Q: The target is a DUF6527 family protein from Flavobacteriaceae, possibly just one domain: MRALRNIIQNISTHFPWNRYTFRYVEDIPEYPARRILYIVGSIKSSWLLFFKCPCGCDKVIHLNLMEDESPRWSYTMIRNRVNIAPSIHRLKGCKSHFWIKKGRIIWCFH

The starting design is a 73-residue minibinder: QRKERLIERILRTYKIISAIAESVMEDGASSEVQMIFRLAIDLVDGVEDKDEDDLEEILESLIELYEEVFKFQ

A model of the two together, with the target as the first chain:
Amino acid sequence: MRALRNIIQNISTHFPWNRYTFRYVEDIPEYPARRILYIVGSIKSSWLLFFKCPCGCDKVIHLNLMEDESPRWSYTMIRNRVNIAPSIHRLKGCKSHFWIKKGRIIWCFH
Amino acid sequence: QRKERLIERILRTYKIISAIAESVMEDGASSEVQMIFRLAIDLVDGVEDKDEDDLEEILESLIELYEEVFKFQ
Repeated sequence: MRALRNIIQNISTHFPWNRYTFRYVEDIPEYPARRILYIVGSIKSSWLLFFKCPCGCDKVIHLNLMEDESPRWSYTMIRNRVNIAPSIHRLKGCKSHFWIKKGRIIWCFH
Repeated sequence: QRKERLIERILRTYKIISAIAESVMEDGASSEVQMIFRLAIDLVDGVEDKDEDDLEEILESLIELYEEVFKFQ
């Protein structure tokens, strides 16, 4: 089962609908769209990253980018694709656990 | 200059707390989250009129509230 699951995950990461785009914003929009990583602030002064959970539950995940506050995430941009570290593990709701690498969701299975 | 950076951090931390709290409360009432949100509102009230020592204490308190509210996300 693990080997088949890894094959399916690898194949699915190449489909266009599994890719997240990004958008810099000044404030949190009231109605964020699916599959967009919203980065609040500017390239040099980003402080919040938020997006709809990739599981389809429509809950918004908020990731702190400020260094002096924990928990905290960071992102890098390679060829206009976002990488987020560390992984995201929701503690409530769907309890989804995943990485975002090159704008694609890489699920952590338990 | 330092005061302005402290106020910026305070407002950013508050916005994260409020966004998480509002998202959690959409799923139903949580007395803990409601209390965290109310405390954060009270902390940021009047920050423009505070000195740097008060602003540092306010920021420390907001960071603690952020750590607590995040547990509900």

Where do they meet?

A: The binder's first and third helices and tail cover the target's strand residues Trp47, Leu48, His62 and Asn64, along with loop residues including Lys59 and the stretch from Met66 to Pro71. All structures and binding effects here come from prediction, not laboratory measurement.

Q: The binder's Ser23, in helix 1, hydrogen-bonds to the target's Lys59. What does serine 23 to histidine do?

A: Computed binding holds steady. Histidine rests against the target's Lys59, Val60 and His62 and bonds to the Val60 backbone, probably an even trade. The starting design remains the current lead.

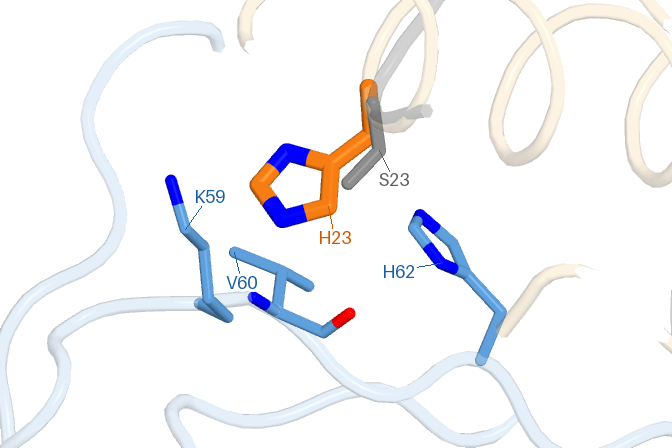
Serine 23 to histidine beside Lys59, Val60 and His62, with the old side chain gray, the new one orange and target residues blue. Here and below, any dashes link polar atoms that lie close in one sampled model; the text counts only contacts that most of the models share.

Q: Arg12, in the same helix, hydrogen-bonds to the target's Ser45 and lies against Trp47 and Met66. What about arginine 12 to asparagine?

A: It is predicted to impair binding, and no reliable pose emerges. Asparagine is probably too short to span those partners.

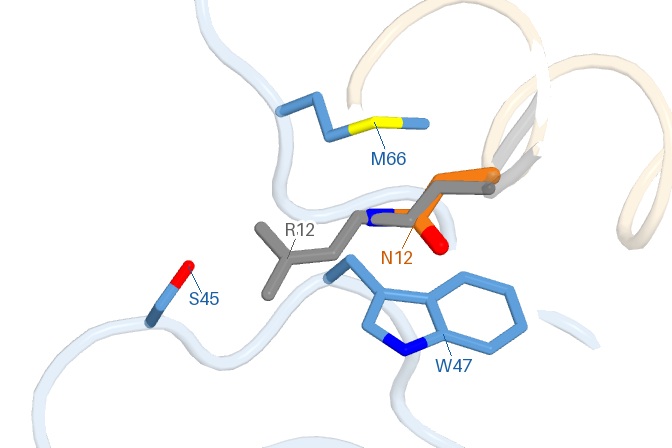
Arginine 12 to asparagine near the target's Ser45, Trp47 and Met66.

Q: The binder's Lys15 touches the target's Trp47 and forms a salt bridge with its Asp27. The binder's own Asp27 pairs with the target's Lys59. Suppose we change lysine 15 to glutamine and aspartate 27 to leucine?

A: Computed binding goes down, leaving the pose uncertain. Removing both charge pairs may be the cause, though the mutations' effects cannot be separated.

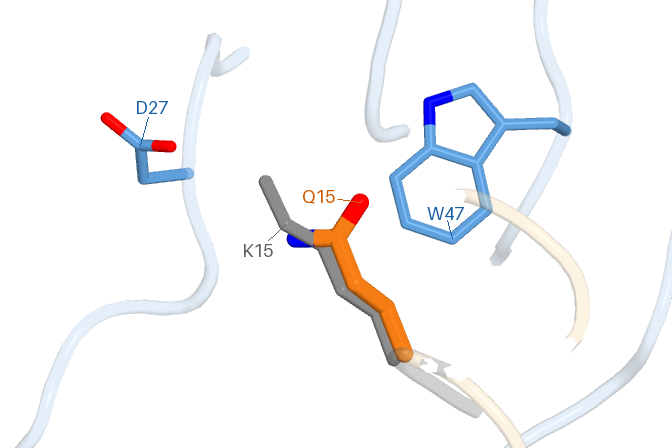
Lysine 15 to glutamine near the target's Asp27 and Trp47.

Q: In helix 3, Ile63 leans on the target's Glu69, and the binder's Glu67 grazes the target's Ser70. How about isoleucine 63 to phenylalanine with glutamate 67 to arginine?

A: The pair is predicted to impair binding. There is no dependable pose to inspect, but either larger side chain might crowd the target's loop.

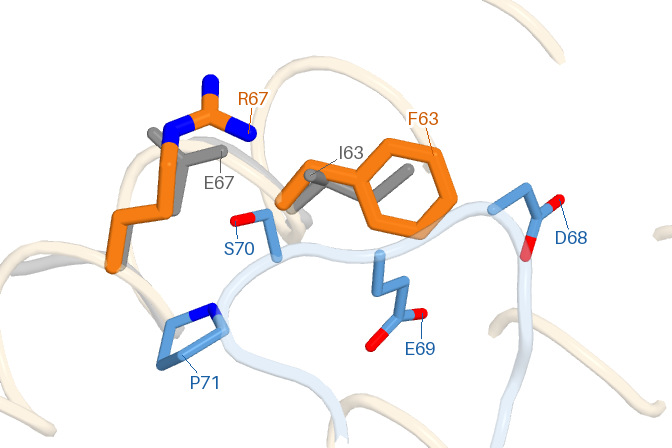
Isoleucine 63 to phenylalanine and glutamate 67 to arginine beside target residues Asp68 to Pro71.

Q: Tyr66, in helix 3, contacts the target's Asn64, Ser70 and Pro71, bonding to the proline's backbone. What if tyrosine 66 to histidine accompanies lysine 15 to isoleucine?

A: Predicted binding barely moves. Ile15 keeps the target's Trp47, His66 keeps only Asn64, and the binder's Glu67 settles against Ser70. Lysine's salt bridge and tyrosine's hydrogen bond both seem dispensable.

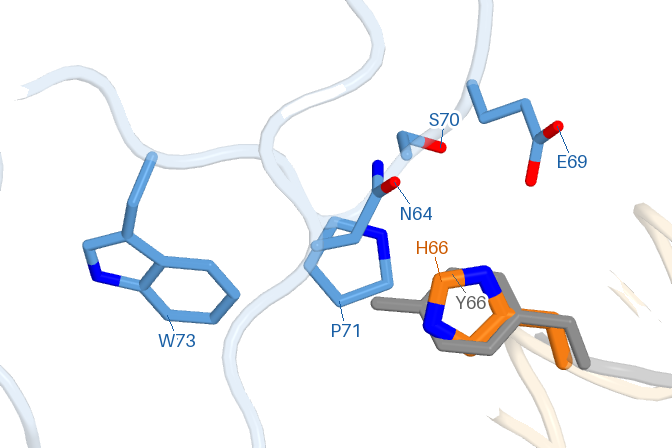
Tyrosine 66 to histidine near the target's Asn64, Ser70 and Pro71.

Q: And isoleucine 63 to valine, shortening the side chain against the target's Glu69?

A: Computed binding is about the same. Valine still reaches Glu69, so the missing carbon apparently adds little.

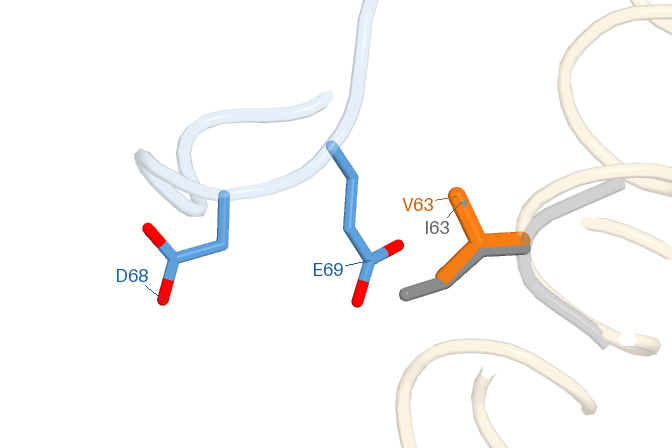
Isoleucine 63 to valine beside the target's Asp68 and Glu69.

Q: Arg9, in helix 1, forms salt bridges with the target's Asp68 and Glu69. What comes of arginine 9 to tryptophan?

A: No real change in binding is predicted. Tryptophan hydrogen-bonds to Glu69, which the binder's Tyr66 now also touches, perhaps offsetting the lost charge.

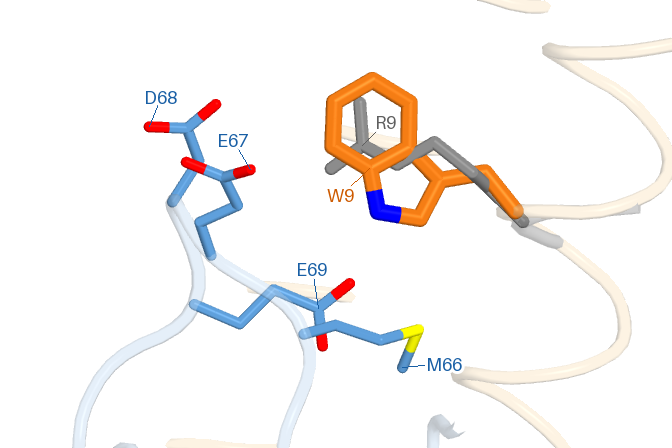
Arginine 9 to tryptophan near the target's Asp68 and Glu69.

Q: Back at the contact with the target's Glu69, what does isoleucine 63 to asparagine give?

A: Computed binding drops, and the binder has no trustworthy placement. Since valine is tolerated, a short polar group probably fails to replace the hydrocarbon contact.

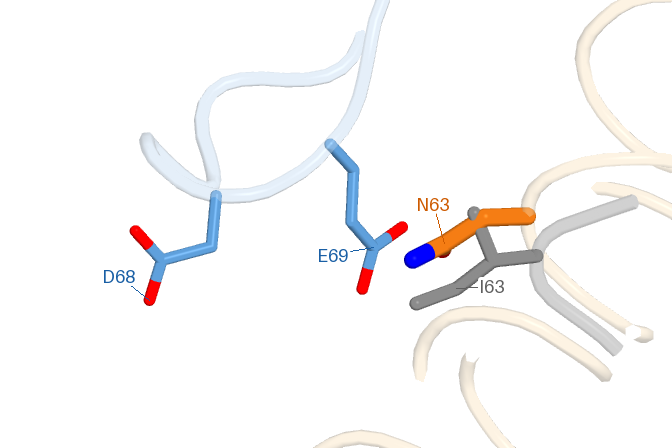
Isoleucine 63 to asparagine beside the target's Asp68 and Glu69.

Q: Take arginine 12 to leucine, by the target's Trp47, with tyrosine 66 to lysine, by its Pro71. What happens?

A: This step is predicted to impair binding, with no clear pose. Losing Arg12 could suffice, given the asparagine result, but Lys66 may contribute.

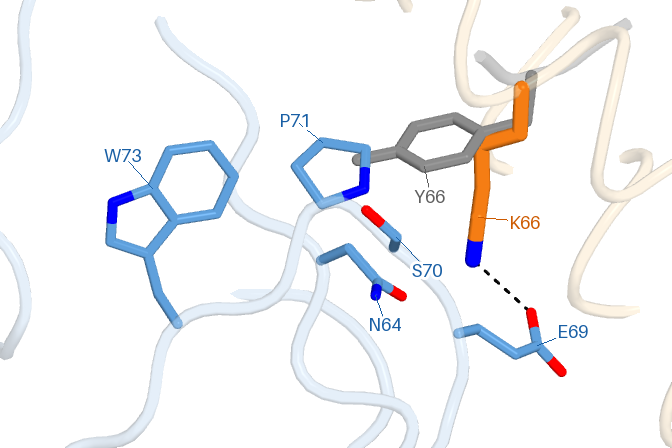
Tyrosine 66 to lysine near the target's Asn64, Ser70 and Pro71.

Q: The binder's Glu64, in helix 3, has no steady target contact, while its Glu67 just brushes the target's Ser70. What about glutamate 64 to glycine and glutamate 67 to glutamine?

A: Computed binding goes up, making this the current lead. Gln67 nestles against Ser70 and hydrogen-bonds to its backbone, while Gly64 makes no lasting contact. That bond may help, as may shedding negative charge near the target's acidic loop.

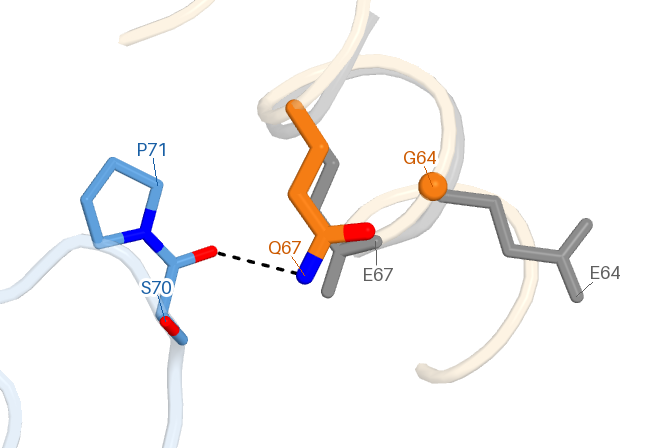
Glutamate 67 to glutamine and glutamate 64 to glycine, with the target's Ser70 and Pro71.

Q: Gln73, the binder's tail, touches the target's Ile61, hydrogen-bonds to His62, and pairs backbones with Leu91 and Lys92. How does glutamine 73 to isoleucine fare?

A: Predicted binding falls. Of those contacts, only the Leu91 backbone bond survives. Helix 1 also loses some contacts, although its Glu26 gains a salt bridge to the target's Lys59. Glutamine's amide likely helps anchor the tail.

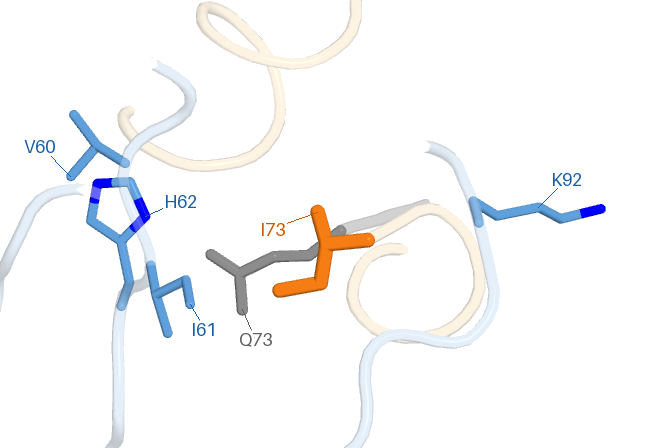
Glutamine 73 to isoleucine near the target's Ile61, His62 and Lys92.

Q: Ala19 and Ile20, in helix 1, both rest on the target's His62. What follows from alanine 19 to serine plus isoleucine 20 to methionine?

A: Together they are predicted to improve binding greatly, and the current lead takes both. Each still touches His62, and Ser19 adds a hydrogen bond to it. The binder's Glu26 pairs with the target's Lys59 and its Phe70 reaches Leu91, while its Asp27 and Gln73 give up some contacts. The serine hydroxyl plausibly suits histidine's polar ring, but neither mutation is tested alone.

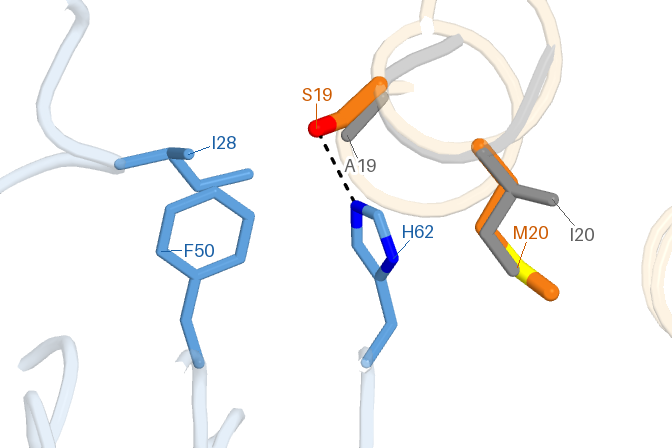
Alanine 19 to serine and isoleucine 20 to methionine near the target's Ile28, Phe50 and His62.

Q: The binder's Ile16 sits against the target's Trp47, Leu48 and Asn64, and Met20 against His62. What about isoleucine 16 to methionine with methionine 20 to aspartate?

A: Computed binding goes down sharply, and no convincing pose remains. Burying aspartate's charge may be costly, or methionine may fit poorly at position 16.

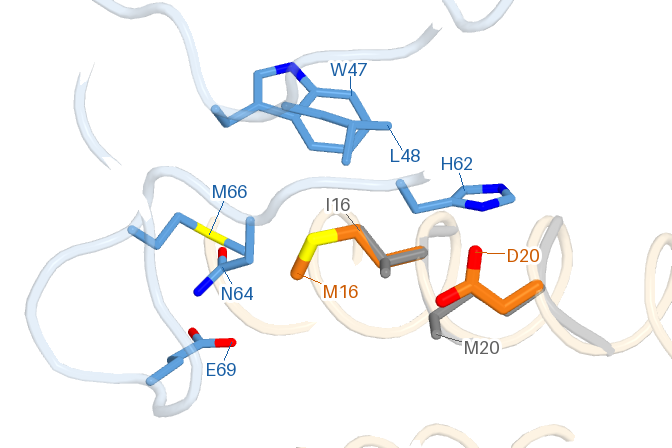
Isoleucine 16 to methionine and methionine 20 to aspartate, overlaid on the earlier pose near the target's Trp47, Leu48, His62 and Asn64.

Q: Gln67 bonds to the backbone of the target's Ser70. What does glutamine 67 to valine do?

A: It is predicted to impair binding. Valine only skims Ser70, though the binder's Gln73 regains a bond to the target's His62 backbone. Valine is uncharged too, so glutamine's hydrogen bonding probably matters in itself.

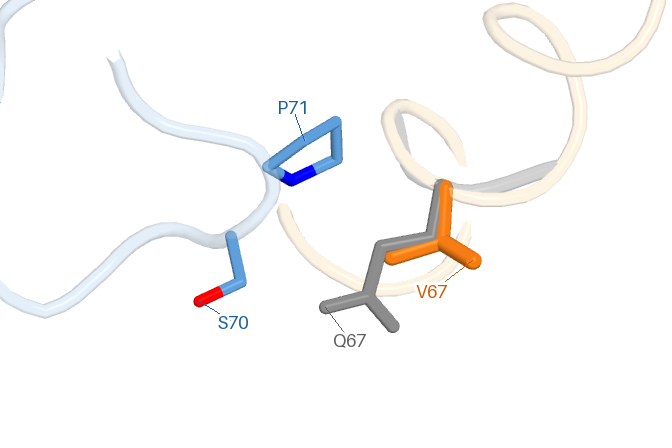
Glutamine 67 to valine beside the target's Ser70 and Pro71.

Q: Tyr66 still lies against the target's Asn64, Ser70 and Pro71. And tyrosine 66 to leucine?

A: Computed binding rises, so leucine joins the current lead. It only lightly touches the target's Asn64, Glu69 and Ser70. The binder's Phe70 trades Leu91 for His62 and Asn64, and Gln67's bond shifts from Ser70's backbone to its side chain. A smaller, nonpolar residue may let its neighbors settle better.

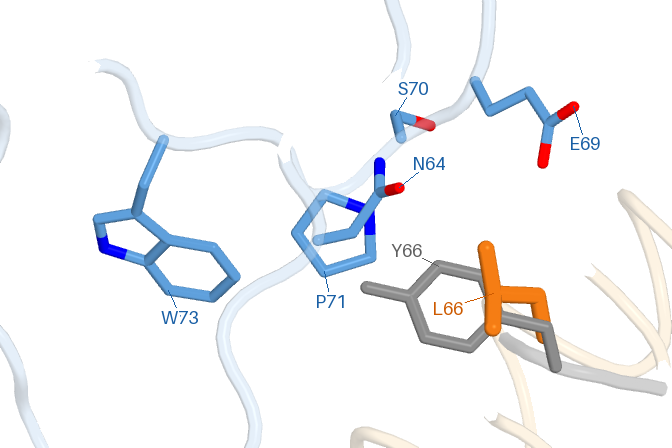
Tyrosine 66 to leucine near the target's Asn64, Glu69 and Ser70.

Q: With Met20 on the target's His62 and Ile63 on its Glu69, what about methionine 20 to isoleucine and isoleucine 63 to lysine?

A: Predicted binding is essentially unchanged, so neither is kept. Both retain those contacts, and Lys63 bonds to the target's Asp68 backbone. Other bonds shuffle, including the loss of the tail's backbone pairing with Leu91 and Lys92, so gains and losses may cancel.

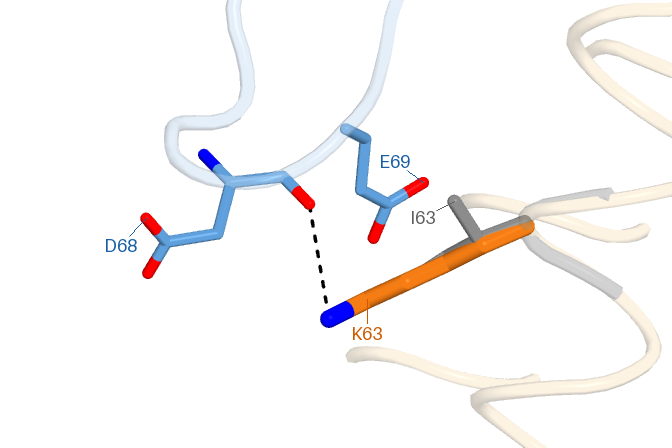
Isoleucine 63 to lysine beside the target's Asp68 and Glu69.

Q: Which design comes out best?

A: The one carrying Ser19, Met20, Gly64, Leu66 and Gln67, with a confidently modelled interface and far better predicted binding than the start: QRKERLIERILRTYKIISSMAESVMEDGASSEVQMIFRLAIDLVDGVEDKDEDDLEEILESLIGLLQEVFKFQ

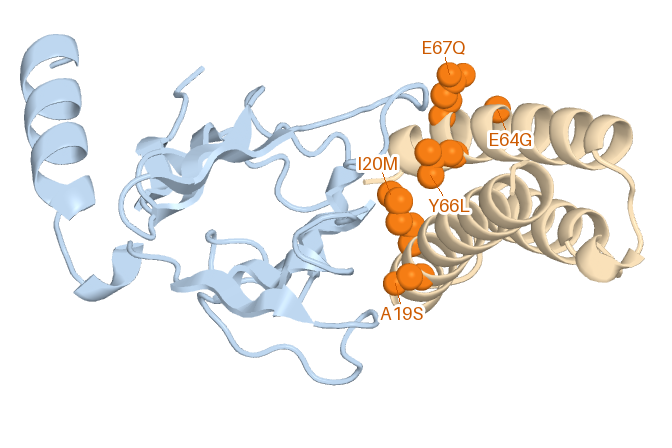
The final complex, with the target pale blue, the binder pale orange and mutated side chains as orange spheres.

Q: What does this target want from a binder?

A: In helix 1, the predictions favor long Arg12 and hydrophobic Ile16 against the target's Trp47, and small, polar Ser19 with nonpolar methionine or isoleucine at position 20 against its His62. Acidic binder residues 26 and 27 complement the target's Lys59, while positions 9, 15 and 23 allow some variation.

In helix 3, they favor a hydrocarbon-bearing side chain at 63, leucine at 66, hydrogen-bonding glutamine at 67, and Phe70 against the target's His62, Asn64, Pro71 and Trp73. Gln73 appears to secure the tail.

They argue against shortening Arg12, asparagine at 63, and replacing Gln67 or Gln73 with branched hydrophobic residues. Above all, they disfavor Met16 combined with Asp20.